Q: The target is a bacterial polymerase beta nucleotidyltransferase domain-containing protein.

Target sequence: MTPMTALESTPAAAQRTAAFFEREKRPAVASVYLFGSRAEGREHRESDLDLGLLLDRSVLPTRRERFDTAVRLSAELQAENATNPVDLVVLNDAPPLFARRIVTEGRRVYCRDLEIDHAFVRDVQLRAADLQPFLERMQALKLEALAPR

Starting binder: DDEEEEEEKNSKLIEELKEVAEELHKYFEKYGDDEFEFLIEEILKLIKEYLTSKSKKVLEKLIEALDKFFESLESPDAFQ

In silico complex, binder last:
Amino acid sequence: MTPMTALESTPAAAQRTAAFFEREKRPAVASVYLFGSRAEGREHRESDLDLGLLLDRSVLPTRRERFDTAVRLSAELQAENATNPVDLVVLNDAPPLFARRIVTEGRRVYCRDLEIDHAFVRDVQLRAADLQPFLERMQALKLEALAPR
Amino acid sequence: DDEEEEEEKNSKLIEELKEVAEELHKYFEKYGDDEFEFLIEEILKLIKEYLTSKSKKVLEKLIEALDKFFESLESPDAFQ
């Protein structure tokens, strides 16, 4: 009887994820990141397996194709991960601050194409840096307007 | 007098918010991010309504729209 499987460690989750993507070459997948509580070492027994998927736009040029691919990969990963839900995010189409957090604070567990990965990481950080000051100012103004008078 | 002074202060803050929101709109338009462009357009609409009406109800709706916008930036599933 094995239903009381021990909590999977972050290194084991990273290794298992890498093995999944390395078993079969997928031209569409450039790199994969582990993020969320597992990447931060705060995981608990019920933590999701949160993965950021960077796809090659030359292979999957449309948002629909990238979404459909992510759904299929999520189902395949879920079938092999009996303990916790798998959550896949397509980095190409994610909000830029969210994608930046994944690639800078997360752990890259698989990379097939370093040129695509490095270009994305550079681009998302630049886009986020351009965006951040306006967001900070807007949040500050919102809070000042909310302040009790 | 206190109510009039607070209304003036709020209007000044909302005018400044309008300028920031317009820059964000240009940013999302430039990068083709239609979902955030839409959210910012709704925020701009509420800003214009507030500046005309000075309605506290409109201000509350604007705050809610801003909250939704920031929540969407932190999660890809925030559009529910």

A: All structures and outcomes here are computed predictions, with nothing measured in a lab.

Q: The binder's Asp2 (helix 1), Asp33 (the following loop) and Asp34 (helix 2) make no steady target contact. True or false: Asp2→Lys/Asp33→Met/Asp34→Glu strengthens predicted binding.

A: True, it improves, and this variant becomes the parent. Met33 packs against the target's Pro96, while Lys2 and Glu34 stay out of contact. The new nonpolar contact is a plausible cause, though the substitutions are not tested separately.

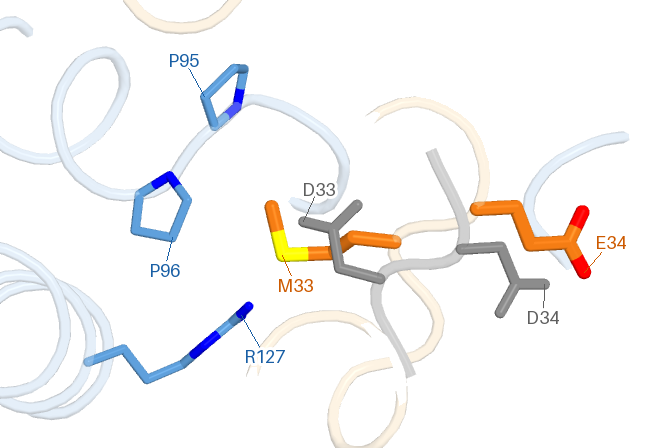
Asp33→Met/Asp34→Glu near target Pro95, Pro96 and Arg127, with old side chains gray, new ones orange and target residues blue. Only one of the repeated predictions is pictured each time, with dashes for its possible hydrogen bonds; a bond that most other predictions lack is treated as absent in the text.

Q: Glu6 in helix 1 rests against the target's Arg149. Does Glu6→Asn weaken or strengthen binding?

A: Neither; the prediction is steady and the parent stays. Asn6 only grazes that arginine, suggesting the contact contributes little.

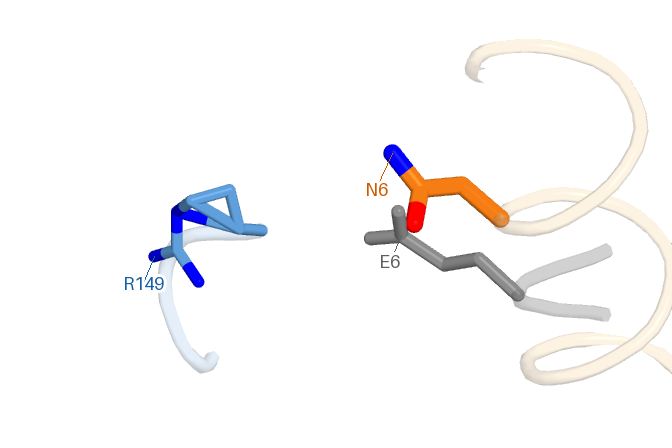
Glu6→Asn beside target Arg149.

Q: Asn10 in helix 1 brushes the target's Arg149, and Phe36 in helix 2 packs on its Pro95. Should Asn10→Arg/Phe36→Asp be considered a gain-of-binding variant?

A: No, it is predicted to be neutral and is not kept. Arg10 hydrogen-bonds to the backbone of target Ala145, while Asp36 loses the proline contact. Binder Tyr27 and Leu59 also pick up target Asp130 and Leu146, respectively. Gains and losses may cancel.

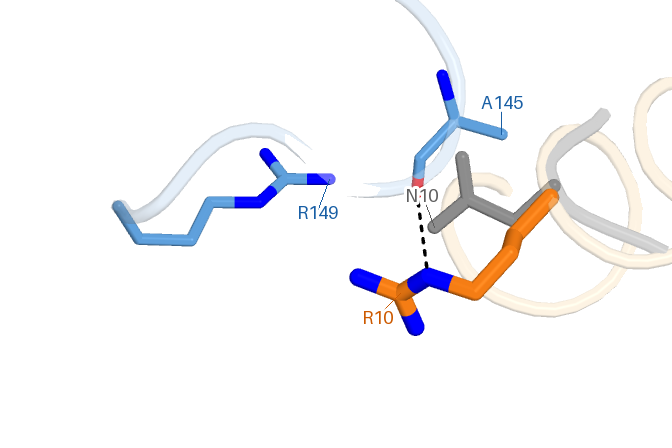
Asn10→Arg near target Ala145 and Arg149.

Q: Back to Glu6, which lies against target Arg149. Good or bad for binding: Glu6→Lys?

A: Neither, in the model, so Glu6 stays. Lys6 skims target Ala147, and binder Tyr27 gains target Asp130. With negative, neutral and positive side chains faring alike, charge here seems unimportant.

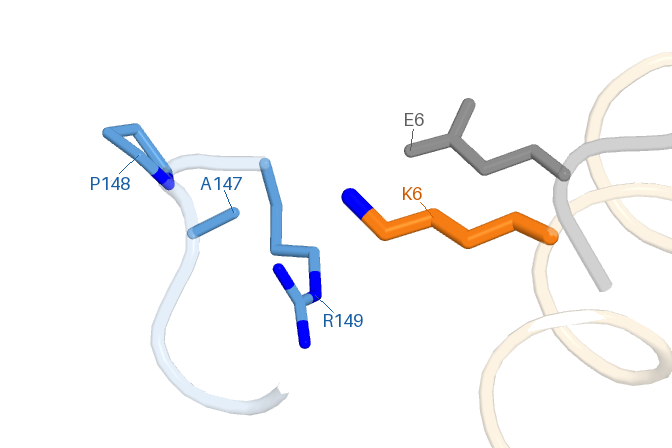
Glu6→Lys near target Ala147, Pro148 and Arg149.

Q: Asp77, in the binder's tail, sits near the target's like-charged Asp87. Would Asp77→Glu hurt how this binder sticks?

A: No, the model expects no real effect, and the parent stands. Glu77 has no steady contact, so any repulsion it escapes is probably minor.

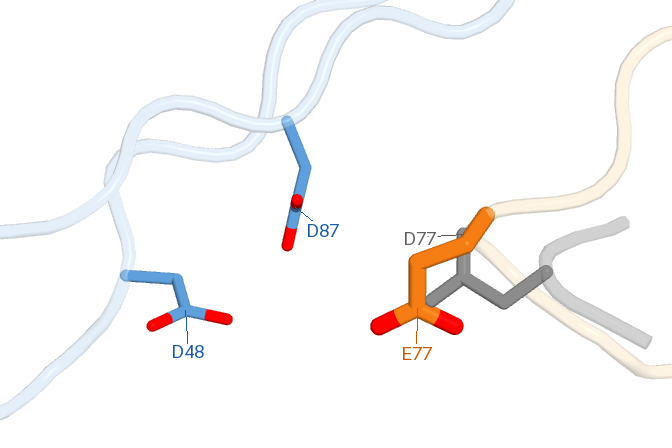
Asp77→Glu with target Asp48 and Asp87.

Q: Leu73 in helix 3 packs against the target's Pro95 and Leu135. True or false: Leu73→Phe strengthens binding.

A: False; predicted binding gets weaker, and Leu73 stays. Phe73 keeps both contacts and also reaches target Leu131. A rigid ring may be too bulky here, even though it touches more surface.

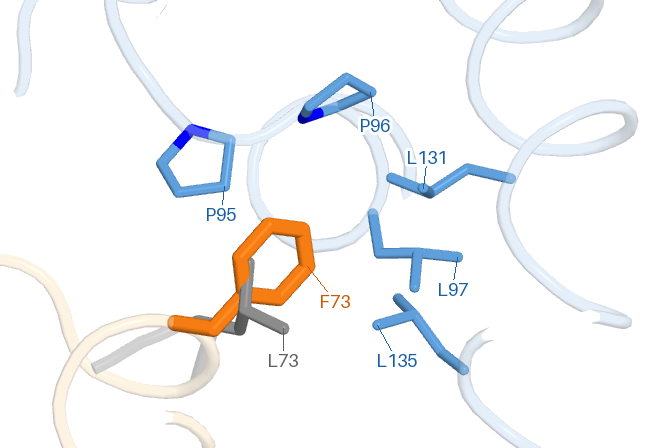
Leu73→Phe among target Pro95, Pro96, Leu97, Leu131 and Leu135.

Q: Leu24 in helix 1 packs on the target's Phe134, Leu135 and Met138, and Met33 on its Pro96. Does Leu24→Phe/Met33→Ile weaken or strengthen binding?

A: It weakens predicted binding greatly and is dropped. The binder shifts, leaving Phe24 on target Leu131 and Met138, and Ile33 on target Ala94 and Pro95. Binder Val20 loses target Arg137, and binder Glu23 loses target Phe134. A large ring at a central position may pry helix 1 out of place, though Ile33 could contribute.

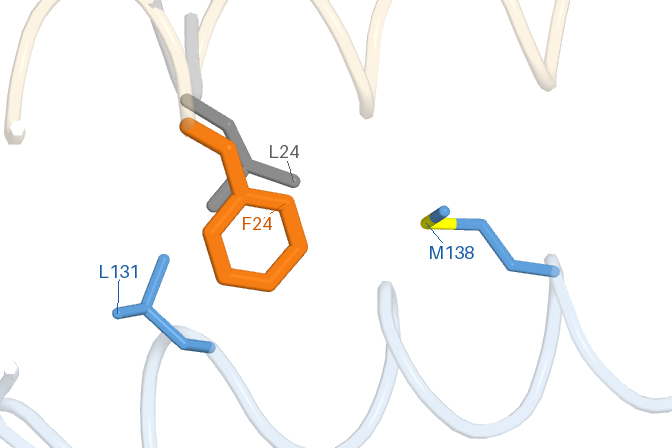
Leu24→Phe by target Leu131 and Met138, with the parent overlaid on the variant's pose.

Q: Tyr31 in helix 1 lies against the target's Arg127, and Pro76 in the tail against its Phe98. Is Tyr31→Arg/Pro76→Ala a gain-of-binding variant?

A: No, it loses binding in the model and is set aside. Arg31 puts positive charge beside target Arg127, and Ala76 only brushes target Asp87, Val89 and Phe98. Helix 3 also loses some packing on target Leu135 and Met138. Repulsion, the missing proline ring or both could be responsible.

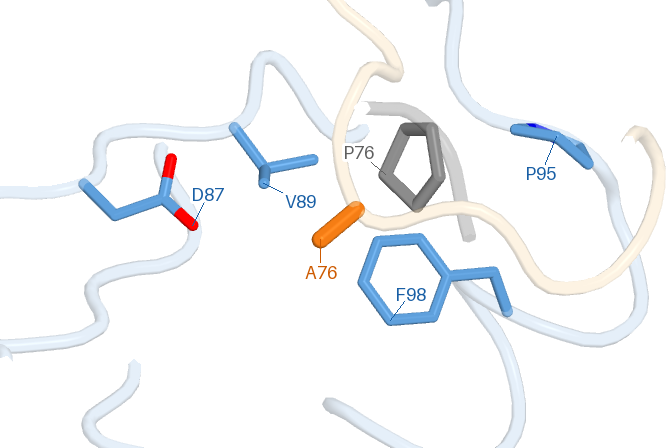
Pro76→Ala near target Asp87, Val89, Pro95 and Phe98.

Q: Lys9 in helix 1 is close to the target's Arg149, also positive. Good or bad for binding: Lys9→Asn?

A: Neither, as predicted, so Lys9 remains. Asn9 makes no steady contact. Flexible charges at the edge of an interface can avoid each other, which may leave little to gain.

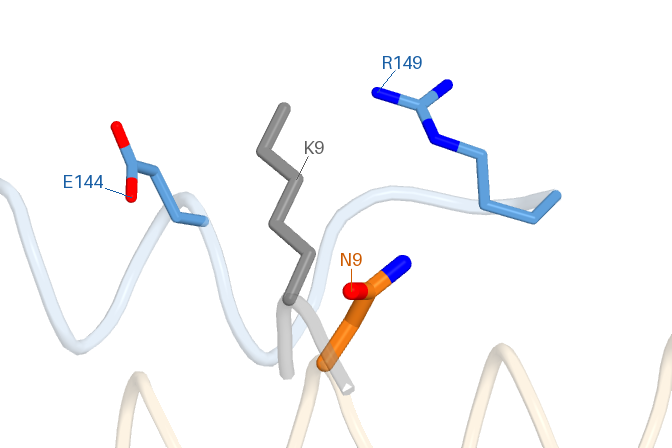
Lys9→Asn near target Glu144 and Arg149.

Q: Leu13 in helix 1 touches the target's Leu141, Glu144 and Ala145, and Phe70 in helix 3 its Leu135, Met138 and Gln139. Would Leu13→Ile/Phe70→Leu hurt binding?

A: No, it is predicted to help, and this becomes the parent. Both new residues keep the same partners, and binder Tyr27 gains target Asp130. These aliphatic shapes may fit the target helix better, but the contacts don't show which substitution matters.

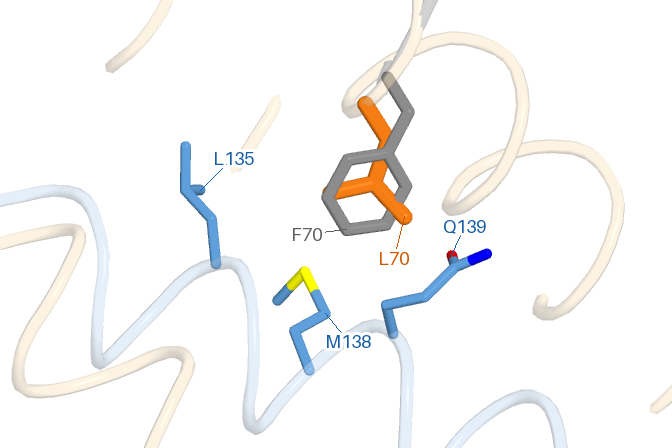
Phe70→Leu against target Leu135, Met138 and Gln139.

Q: In this parent, Leu73 packs on the target's Leu135. True or false: Leu73→Gln strengthens binding.

A: True, predicted binding improves, and Gln73 is carried forward. It still touches target Leu135, while binder Leu70 loses that contact, so the contacts don't explain the gain. Given the phenylalanine result, this spot may prefer a slender, flexible chain whose polar tip can reach water.

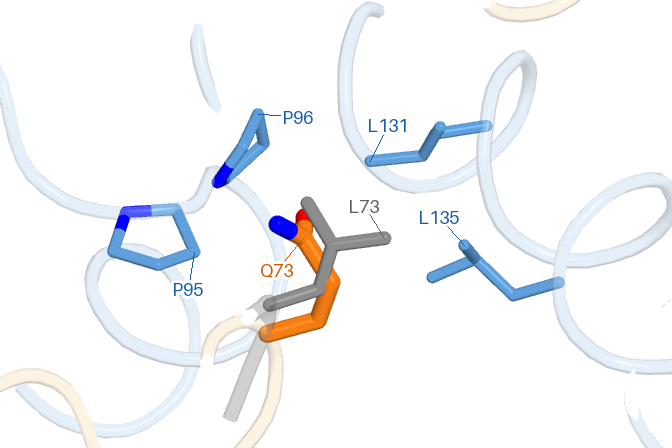
Leu73→Gln among target Pro95, Pro96, Leu131 and Leu135.

Q: Phe36 packs on the target's Pro95, and Glu74 in helix 3 grazes its Phe98 and Arg101. Does Phe36→Arg/Glu74→Ser weaken or strengthen binding?

A: It weakens it in the model, so the parent stays. Arg36 still meets the proline, while Ser74 brushes only target Phe98. Since aspartate at 36 was tolerated in an earlier pairing, added positive charge may be the trouble, though Ser74 could share the blame.

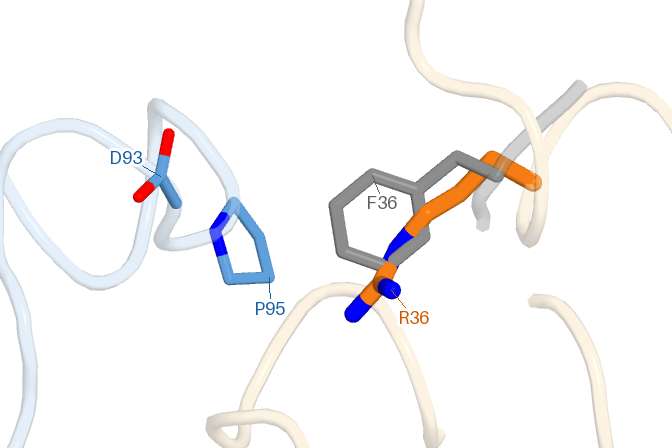
Phe36→Arg near target Asp93 and Pro95.

Q: Asn10 grazes the target's Ala145. In helix 3, Leu66 packs on target Met138 and Lys142, and Phe69 on target Leu135 and Met138. Does Asn10→Tyr/Leu66→Phe/Phe69→Met count as a gain of binding?

A: No, it is a predicted loss and is not kept. Tyr10 settles on target Ala145, but Phe66 loses target Lys142, and Met69 only skims the old partners. Binder Leu70 trades target Met138 for Leu135. Disturbed packing around that methionine probably outweighs the peripheral gain.

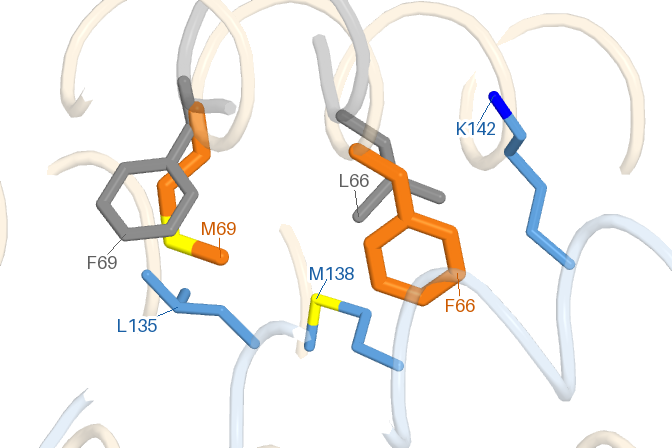
Leu66→Phe/Phe69→Met by target Leu135, Met138 and Lys142.

Q: Leu66 again lies on target Met138 and Lys142, with Glu74 just reaching target Phe98 and Arg101. Good or bad: Leu66→Val/Glu74→Leu?

A: Neither; computed binding is about level, and the parent stays. Val66 keeps both partners, and Leu74 brushes target Leu97 and Leu135. Binder Leu70 regains target Leu135, and binder Phe79 adds target Phe98. A smaller aliphatic residue appears adequate at 66, at least in this pairing.

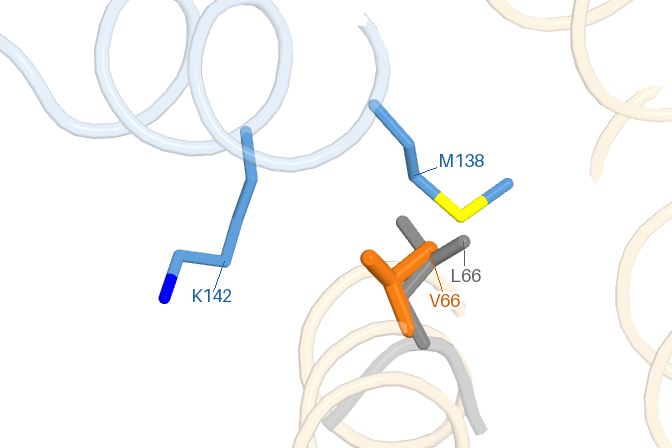
Leu66→Val against target Met138 and Lys142.

Q: Glu16 in helix 1 forms a salt bridge with the target's Arg137 and packs on its Leu141. Glu35 in helix 2 grazes target Arg63. Would Glu16→Met/Glu35→Lys hurt binding?

A: Yes, it is predicted to hurt badly, and both glutamates stay. Met16 packs on target Ala140, Leu141 and Glu144 but cannot form the salt bridge. Lys35 brushes target Arg63 and Asp93. Both substitutions remove negative charge near a target arginine, so either could be costly.

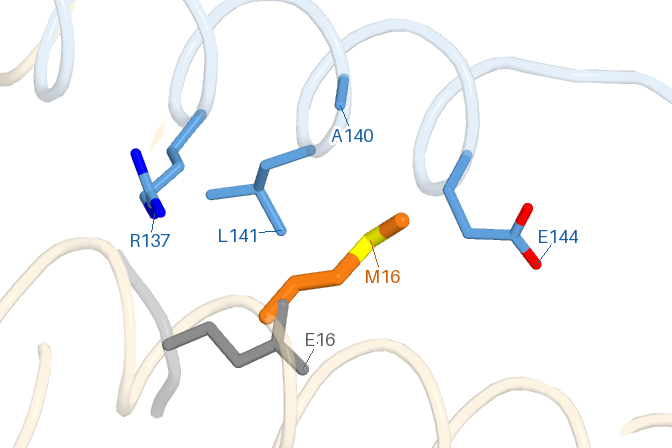
Glu16→Met near target Arg137, Ala140, Leu141 and Glu144.

Q: Ala21 in helix 1 lightly touches the target's Met138, and Phe36 packs on its Pro95. True or false: Ala21→Asp/Phe36→Lys strengthens binding.

A: False; predicted binding gets much weaker, and the parent is retained. Asp21 has no steady contact, while Lys36 lies on target Asp93, near the like-charged Arg127. Despite new polar contacts elsewhere, binder Leu17 and Leu24 lose target Met138 and Leu135, respectively, and binder Tyr27 loses its hydrogen bond to the target Arg127 backbone. An acid beside the hydrophobic core and a positive charge at 36 are both plausible causes.

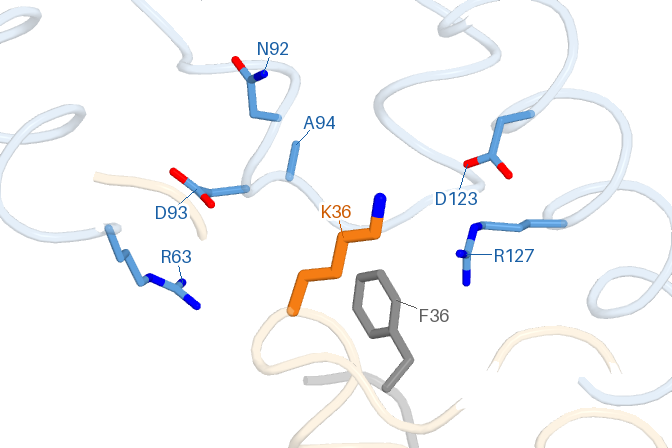
Phe36→Lys near target Arg63, Asp93 and Arg127, with the parent overlaid on the variant's pose.

Q: Val20 in helix 1 packs on the target's Phe134, Arg137 and Met138. Gln73 touches target Leu135, and Glu74 grazes target Phe98 and Arg101. Does Val20→Ala/Gln73→Glu/Glu74→Asp weaken or strengthen binding?

A: It weakens it sharply in the prediction and is dropped. Ala20 only skims target Arg137, Glu73 stays on target Leu135, and Asp74 brushes just target Phe98. Shrinking the valine probably leaves a gap, and a charge against leucine may add to the cost.

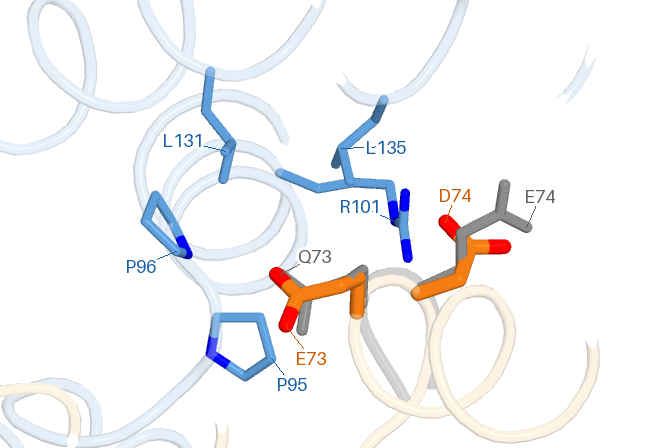
Gln73→Glu/Glu74→Asp near target Pro95, Pro96, Arg101, Leu131 and Leu135.

Q: Glu35, early in helix 2, makes only glancing contact with the target's Arg63. Should Glu35→Pro be considered a gain-of-binding variant?

A: No, the predicted loss is large, and Glu35 stays. Pro35 packs on target Asp93 and new salt bridges form, but binder Ile13, Leu17 and Leu24 lose target Leu141, Met138 and Leu135, respectively. Proline may distort the backbone, though the earlier variant containing Lys35 suggests the lost negative charge could matter too.

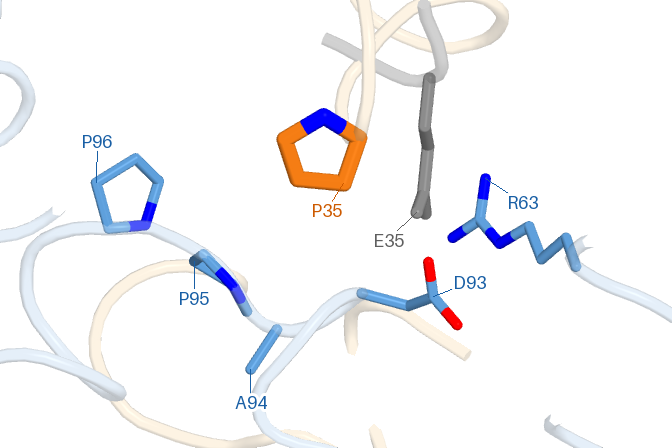
Glu35→Pro near target Arg63, Asp93 and Pro95, with the parent overlaid on the variant's pose.

Q: Which design is best overall?

A: The parent carrying Asp2→Lys/Leu13→Ile/Asp33→Met/Asp34→Glu/Phe70→Leu/Leu73→Gln. Its interface is confidently modelled, and its predicted binding is far better than the starting design's.

Final binder: DKEEEEEEKNSKIIEELKEVAEELHKYFEKYGMEEFEFLIEEILKLIKEYLTSKSKKVLEKLIEALDKFLESQESPDAFQ

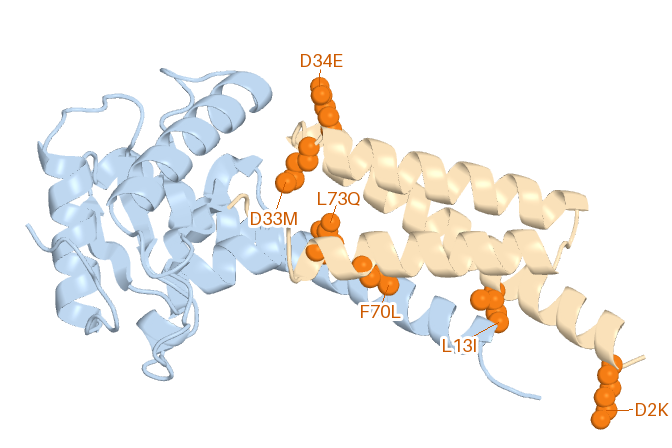
The final complex, with the target pale blue, the binder pale orange and side chains that differ from the start as orange spheres.

Q: What does this target want from a binder?

A: The predictions favor closely fitted nonpolar side chains along the target helix bearing Leu131, Phe134, Leu135, Met138 and Leu141. Binder Ile13, Leu17, Val20, Leu24 and Phe28 supply them from helix 1, and Leu66, Phe69 and Leu70 from helix 3, with flexible, uncharged glutamine preferred at 73. Binder Met33, Phe36 and Pro76 cover the target's Pro95, Pro96 and Phe98 region.

Around that core, the favored design pairs binder Glu16 with target Arg137 and binder Asp67 with target Lys142, and keeps binder Tyr27 and Tyr31 against target Arg127. Binder positions 6, 9 and 77 look tolerant.

The clearest things to avoid are phenylalanine at binder position 73 and proline at 35. Combined substitutions also argue, less directly, against rings at 24 or 66, a smaller residue at 20, an acid at 21, losing Glu16, and positive charge at 31, 35 or 36. In these predictions, extra contacts at the rim do not make up for disturbed central packing.